The surface this nanobody covers on its target, a DUF6894 family protein from Methylobacterium, is built mainly from β-strands, with neighboring helices and loops contributing. It presents hydrophobic side chains alongside several arginines.

Target sequence: MAVSDPAEIAVGACGKVGKTSMPRRLYRFHCLGGGDAVFDLCGRWLSSIREVRQQADRVALALMIGVSCQDWTMWFVDVRDAAGRLVLMRAFTVVKVA

Starting nanobody: EVQLVESGGGLVQPGGSLRLSCAASGFTISSYNMGWFRQAPGQEREFVALIASIRGITDYSDSARGRFTISRDNAKNTVYLQMNSLKPEDTGVYFCAAKKEDATYDADEYDYWGQGTQVTVSS

Predicted structure:
Amino acid sequence: MAVSDPAEIAVGACGKVGKTSMPRRLYRFHCLGGGDAVFDLCGRWLSSIREVRQQADRVALALMIGVSCQDWTMWFVDVRDAAGRLVLMRAFTVVKVA
Amino acid sequence: EVQLVESGGGLVQPGGSLRLSCAASGFTISSYNMGWFRQAPGQEREFVALIASIRGITDYSDSARGRFTISRDNAKNTVYLQMNSLKPEDTGVYFCAAKKEDATYDADEYDYWGQGTQVTVSS
């Protein structure tokens, strides 16, 4: 429950907004590759491009970890805002696995 | 040592067409996400079009969609912006930009910029 930063957010089911004073916007994180797609039907409420990039990396890593022995060189995360405008397009191959 | 050099700007009447070129040196354009941005006097830079490094996927601003086409020629290491059905509101300085890793409409995220080429659409 306690939050450590003024930009913190509480994220839950689609459309929920936390207690932060920073404006949040809805972003959808679709994973596309080679004619295949994993669409993000819920999206995520975030307040900065840094958070958006971090979330894109989490989504890519989750998919790569969950499907072993897959060639990811053609895959990318297509991040859109609520208006459908491109925010970020990030190739799986540039995502660092820590 | 990365350089982006825009060309092809000029004065054109409404409804006319122009093709902008962005010649890159110091890197291979297919490895970068390339974008075109424009800036009208007294305004911030505005996203126009991008071509992503991955598979050459393109996207456009709402104002450019249907009228402008971004493309690249990897052999010439050059990105193009074909602008058709030009309107006075398209007037401005057009900049080519390059970014590694991810493509975005946010101008503040781009690492390399050309000096720009002026496009003027006036009756």

Numbering is sequential along each chain, with no antibody scheme applied. All structures and outcomes come from comparing computed models, and none is measured.

We begin with Ala107→Pro and Asp108→Gly in the binder's CDR3, where neither original residue keeps a steady hold on the target. According to the prediction, the pair makes the binder no better or worse at holding the target. The new residues make no lasting contact either, and the starting design remains the running best.

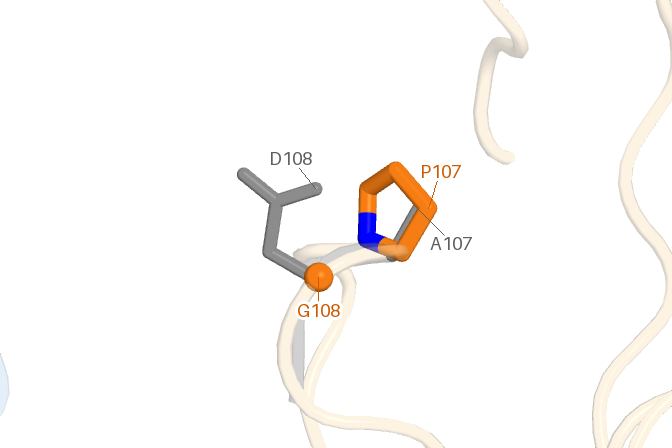
Ala107→Pro and Asp108→Gly, with old side chains gray and new ones orange; target residues, blue in close-ups, are too distant to appear here. In every panel, a dashed line is a polar contact in that particular model; the text follows the consensus of the predictions, so the two can differ.

Ala103→Met changes a CDR3 residue whose backbone hydrogen-bonds to the backbone of target Met89. The computed binding call is a loss. The variant cannot be placed reliably on the target, perhaps because a long side chain has little room where two backbones meet.

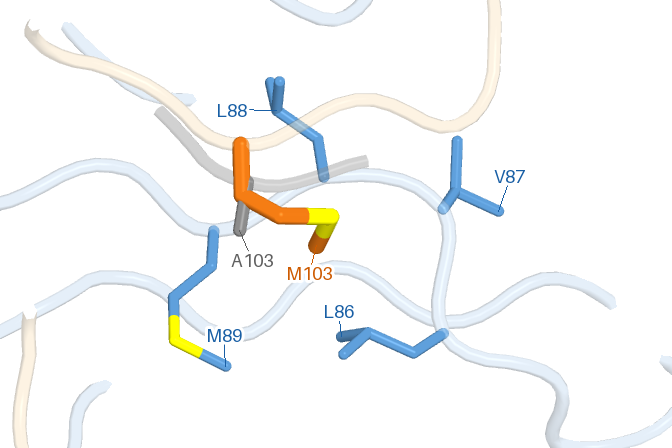
Ala103→Met beside target Leu86, Val87, Leu88 and Met89.

Asp108→Gly, now alone, removes a side chain with no regular target partner. It is predicted to make the binder neither tighter nor looser than the running best. Glycine also finds no partner, suggesting that this position contributes little.

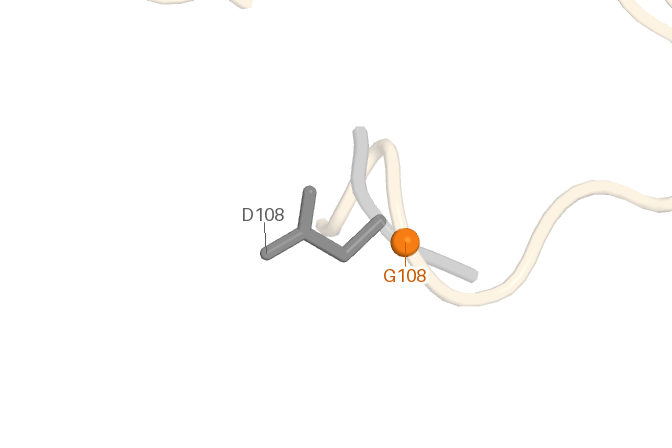
Asp108→Gly, with no target residue near enough to draw.

The next variant pairs Ile54→Glu with Asp102→Glu. In CDR2, Ile54 nestles against target Met74, Phe76, Met89 and Ala91, while CDR3's Asp102 forms salt bridges with target Arg53 and Arg90 and touches Leu88. With both installed, the design is expected to be an inferior binder. No dependable pose emerges. Placing a charge in a hydrophobic patch is a plausible cost, though lengthening the acid at 102 could also disturb its salt bridges.

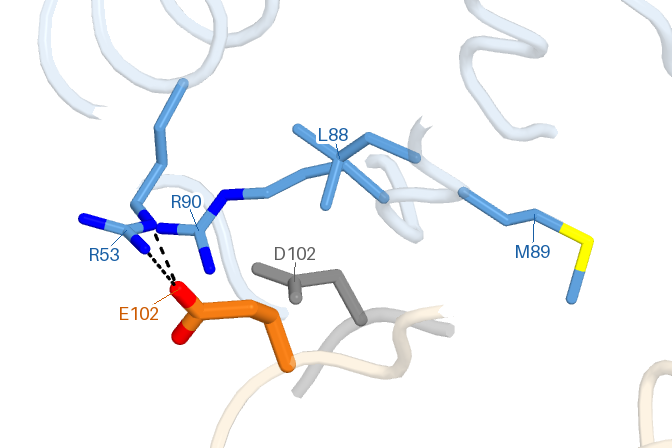
Asp102→Glu with target Arg53, Leu88, Met89 and Arg90.

Arg55→Ala and Tyr105→Asp replace a CDR2 residue resting on target Met74 and a CDR3 ring lying against target Leu86 and Val87. The modelled effect on binding is detrimental. The binder's placement becomes uncertain. Both mutations remove packing surface, so either could be responsible.

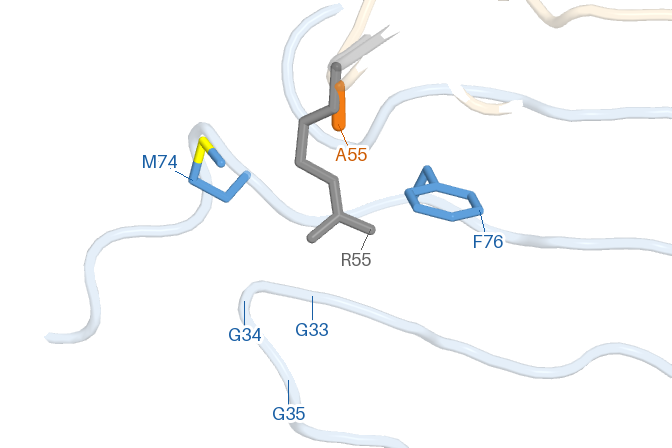
Arg55→Ala, laid onto the earlier pose, near target Gly34, Met74 and Phe76.

Leu50→Tyr and Asp59→Met alter two CDR2 residues that touch target Leu86, with Asp59 also forming a salt bridge to target Arg80. The prediction has this variant worse at holding the target. It yields no trustworthy arrangement, so crowding by two larger side chains around one leucine is only a possible explanation.

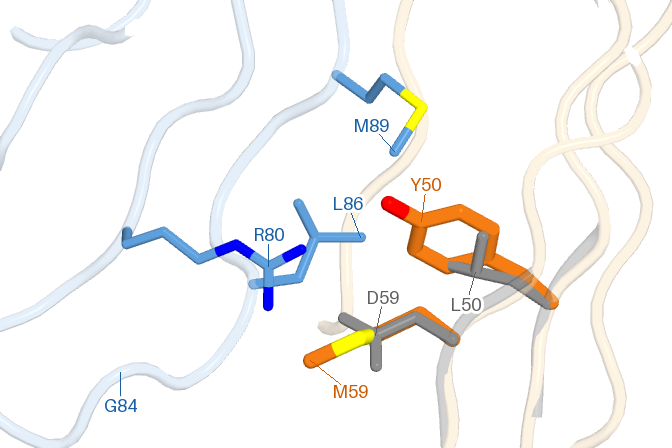
Leu50→Tyr and Asp59→Met, overlaid on the earlier pose, near target Arg80, Leu86 and Met89.

Asp59→Leu and Asp102→Ile exchange two acids for hydrophobic residues. The first acid pairs with target Arg80, the second with target Arg53 and Arg90. The predicted binding call is a loss. The complex is poorly defined, and since neither replacement can form a salt bridge, lost charge pairing is a reasonable suspect.

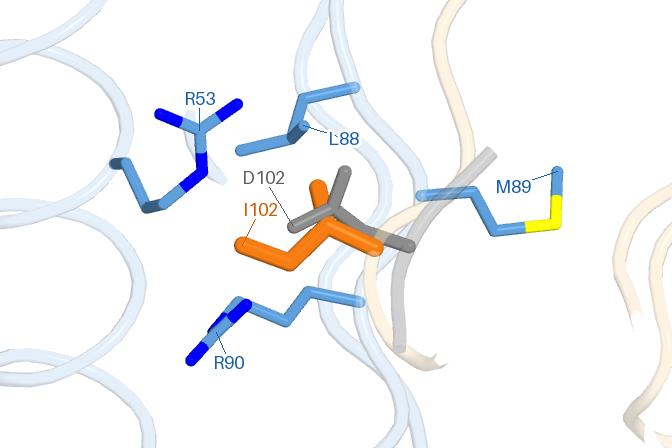
Asp102→Ile, placed on the earlier pose, with target Arg53, Leu88 and Arg90.

Ala103→Tyr puts an aromatic ring on the residue whose backbone pairs with target Met89. In the model, it likely makes the binder looser than the running best. No convincing pose is found. Methionine and tyrosine now point the same way: this position seems to have little room for bulk.

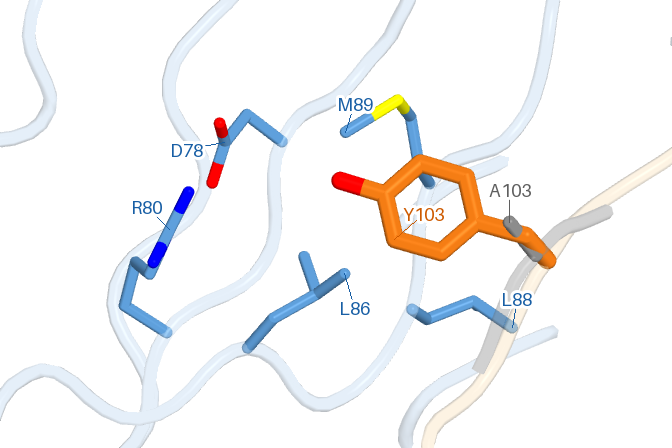
Ala103→Tyr, superimposed on the earlier pose, among target Asp78, Arg80, Leu86 and Met89.

Asp59→Val changes only the residue that pairs with target Arg80 and touches Leu86. With valine installed, the design is predicted to be an equivalent binder. Valine keeps the leucine contact and gives up the salt bridge, which therefore appears dispensable. That shifts suspicion in the earlier double acid replacement toward binder position 102, although leucine at 59 need not behave like valine. The starting design is still the running best.

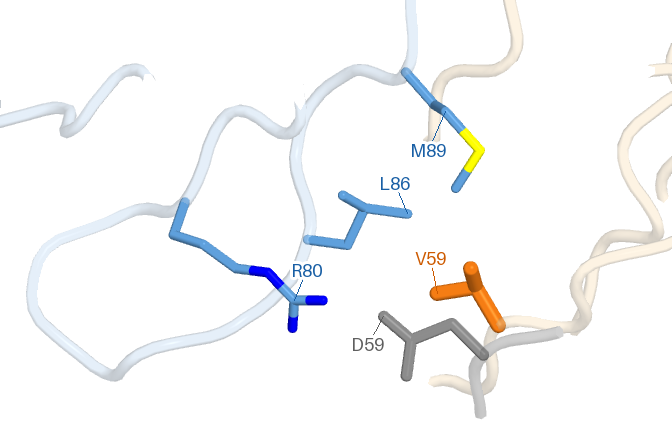
Asp59→Val beside target Arg80, Leu86 and Met89.

Tyr105→Arg replaces the ring lying on target Leu86 and Val87 with a flexible, positive side chain. The computed effect on binding is favorable, and this variant becomes the running best. The new arginine sits near target Arg85, a like charge, so the contacts do not explain the gain.

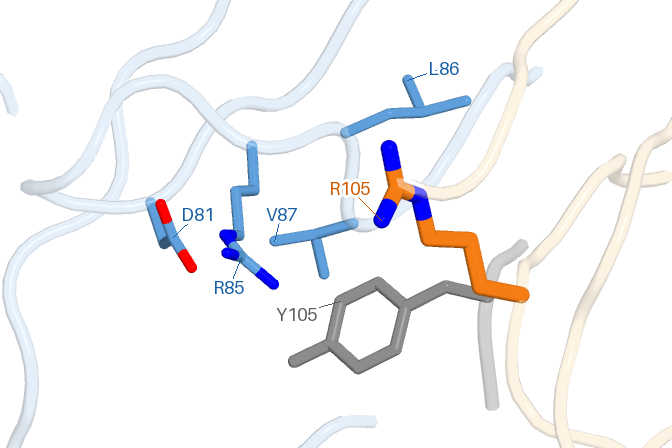
Tyr105→Arg with target Asp81, Arg85, Leu86 and Val87.

On that background come Asp59→Tyr and Thr104→Ile. Binder Asp59 now touches only target Leu86, and Thr104 hydrogen-bonds to the backbone of target Val87. According to the prediction, the pair makes the binder better at holding the target, and both are carried forward.

Tyr59 lies against target Leu86 and hydrogen-bonds to its backbone, while Ile104 reaches target Ile49 and Leu88. Nearby, binder Ala103 gains packing against target Met89 and binder Arg105 forms a backbone hydrogen bond with target Val87, though binder Asp102 loses touch with target Leu88. Added hydrophobic contact and closer backbone pairing may underlie the gain, but neither mutation can be credited alone.

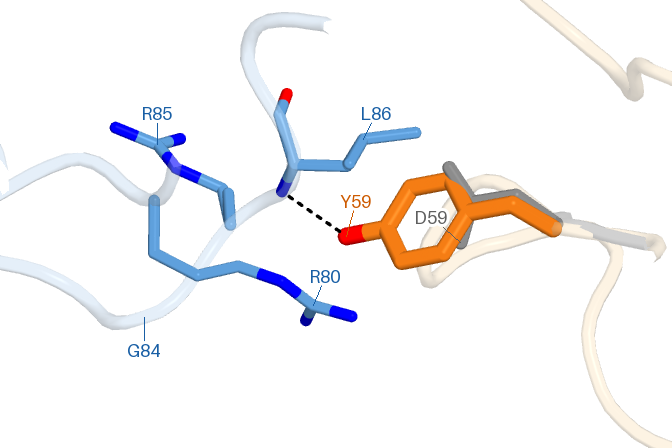
Asp59→Tyr beside target Arg80, Gly84, Arg85 and Leu86.

Tyr59→Leu and Ala103→Gly change residues that pack against and hydrogen-bond to target Leu86 and Met89, respectively. The computed binding call is a large loss. The model settles on no reliable pose. Leucine lacks tyrosine's hydroxyl, and glycine removes a methyl group while loosening the backbone, so both may contribute.

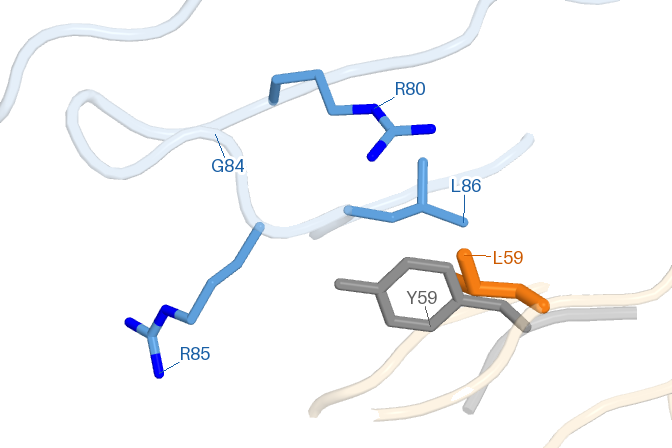
Tyr59→Leu with target Arg80, Gly84, Arg85 and Leu86.

Asp106→Glu lengthens a CDR3 acid that has no persistent target contact. The binder is expected to be neither tighter nor looser. Glutamate does not engage the target either, which probably explains the result, and the running best keeps its aspartate.

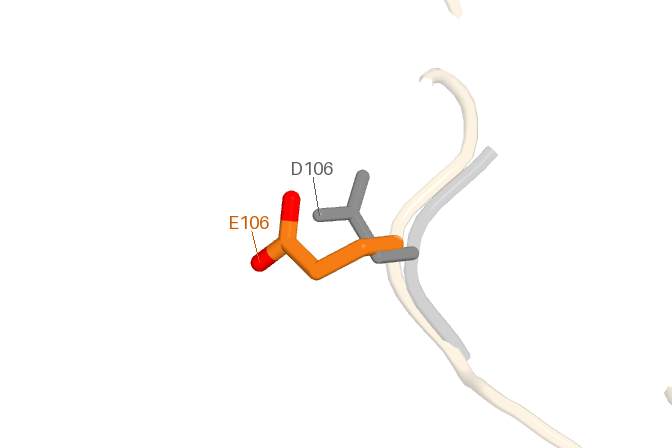
Asp106→Glu, with no target residue within drawing distance.

Lys99→Ile and Arg105→Val remove positive CDR3 charges lying near target Arg53 and Arg85, respectively. Arg105 by now also leans on target Arg85 and Leu86, besides its backbone bond to Val87. With both installed, the design is predicted to be a superior binder and becomes the running best.

Ile99 only grazes target Arg53, while Val105 keeps the backbone bond and fits against target Leu86 and Val87. Binder Asp62, in the framework, gains a salt bridge to target Arg85, and binder Glu101 gains one to target Arg53 along with packing against Arg90. Removing like charges plausibly frees these arginines to pair with acids the binder already has, though each mutation's share is unknown.

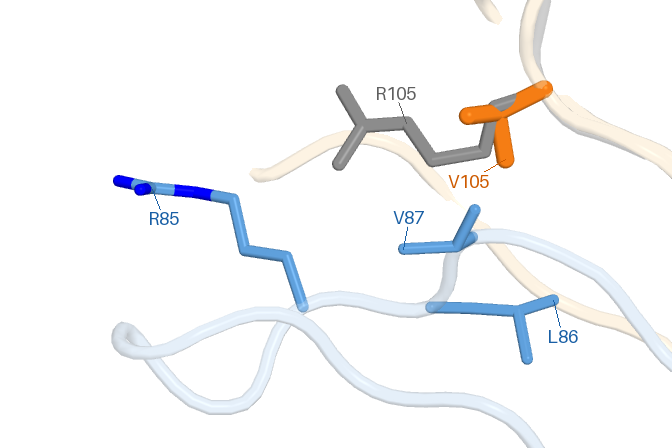
Arg105→Val beside target Arg85, Leu86 and Val87.

Tyr59→Trp and Glu109→Met replace the tyrosine bonded to target Leu86 and a CDR3 acid that touches target Ile49 and pairs with Arg53. The modelled effect on binding is strongly detrimental. Trp59 contacts target Arg80 and Leu86 but lacks the hydrogen bond, and Met109 retains target Ile49 without the salt bridge. Packing apparently fails to make up for the lost polar interactions.

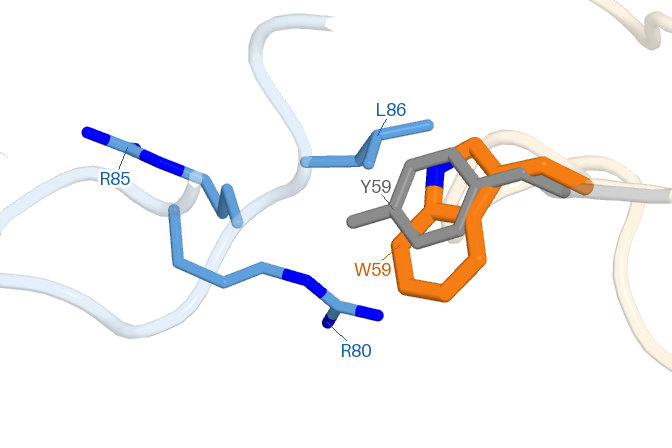
Tyr59→Trp with target Arg80, Arg85 and Leu86.

Tyr59→Trp and Ile99→Trp enlarge the residue bonded to target Leu86 and the one that just brushes target Arg53. The prediction leaves the binder far worse at holding the target. No credible pose results. The bulky rings may crowd the interface, or the missing tyrosine hydroxyl may matter, but tryptophan is never tested alone at either position.

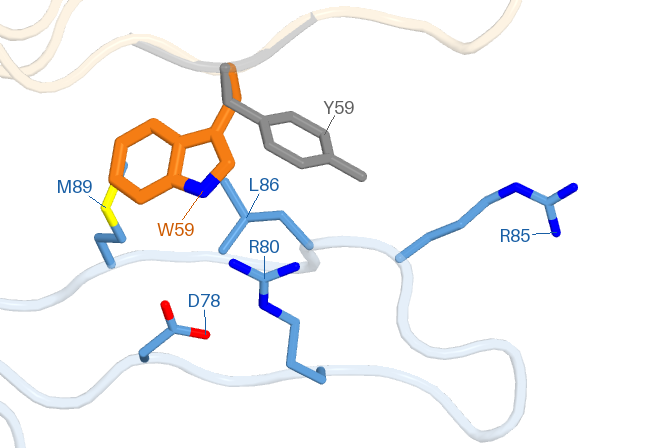
Tyr59→Trp, laid onto the earlier pose, among target Asp78, Arg80, Arg85, Leu86 and Met89.

The best design overall carries Asp59→Tyr, Lys99→Ile, Thr104→Ile and Tyr105→Val, the last reached by way of arginine. It is predicted to bind far better than the starting nanobody, and its interface is modelled with confidence.

Final sequence: EVQLVESGGGLVQPGGSLRLSCAASGFTISSYNMGWFRQAPGQEREFVALIASIRGITYYSDSARGRFTISRDNAKNTVYLQMNSLKPEDTGVYFCAAIKEDAIVDADEYDYWGQGTQVTVSS

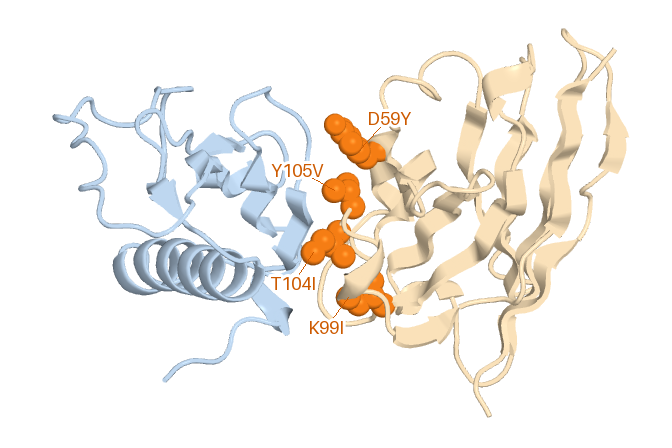
The whole final complex, with the target pale blue, the binder pale orange and side chains that differ from the start as orange spheres.

Against this target, the predictions favor a CDR3 that pairs its backbone with the target strand at Val87 and Met89. Along that stretch they favor a small alanine at binder position 103, with hydrophobic isoleucine at 104 and valine at 105. In CDR2, the best model keeps Ile54, Arg55 and Ile57 over the patch formed by target Met74, Phe76, Met89 and Ala91, and uses Tyr59 for both packing and a hydrogen bond at target Leu86. Around this core, binder acids at 62, 101, 102 and 109 meet target Arg85, Arg53 and Arg90. The changes tried at binder positions 106 to 108 make little difference.

The clearest thing to avoid is bulk at binder position 103. On the weaker evidence of paired mutations, the predictions also disfavor glycine there, a charge at 54, tryptophan at 59 or 99, and removal of the acids at 102 and 109. Although arginine outperforms tyrosine at 105, the models ultimately favor uncharged, branched side chains at 99 and 105 together, with acids facing the target's arginines.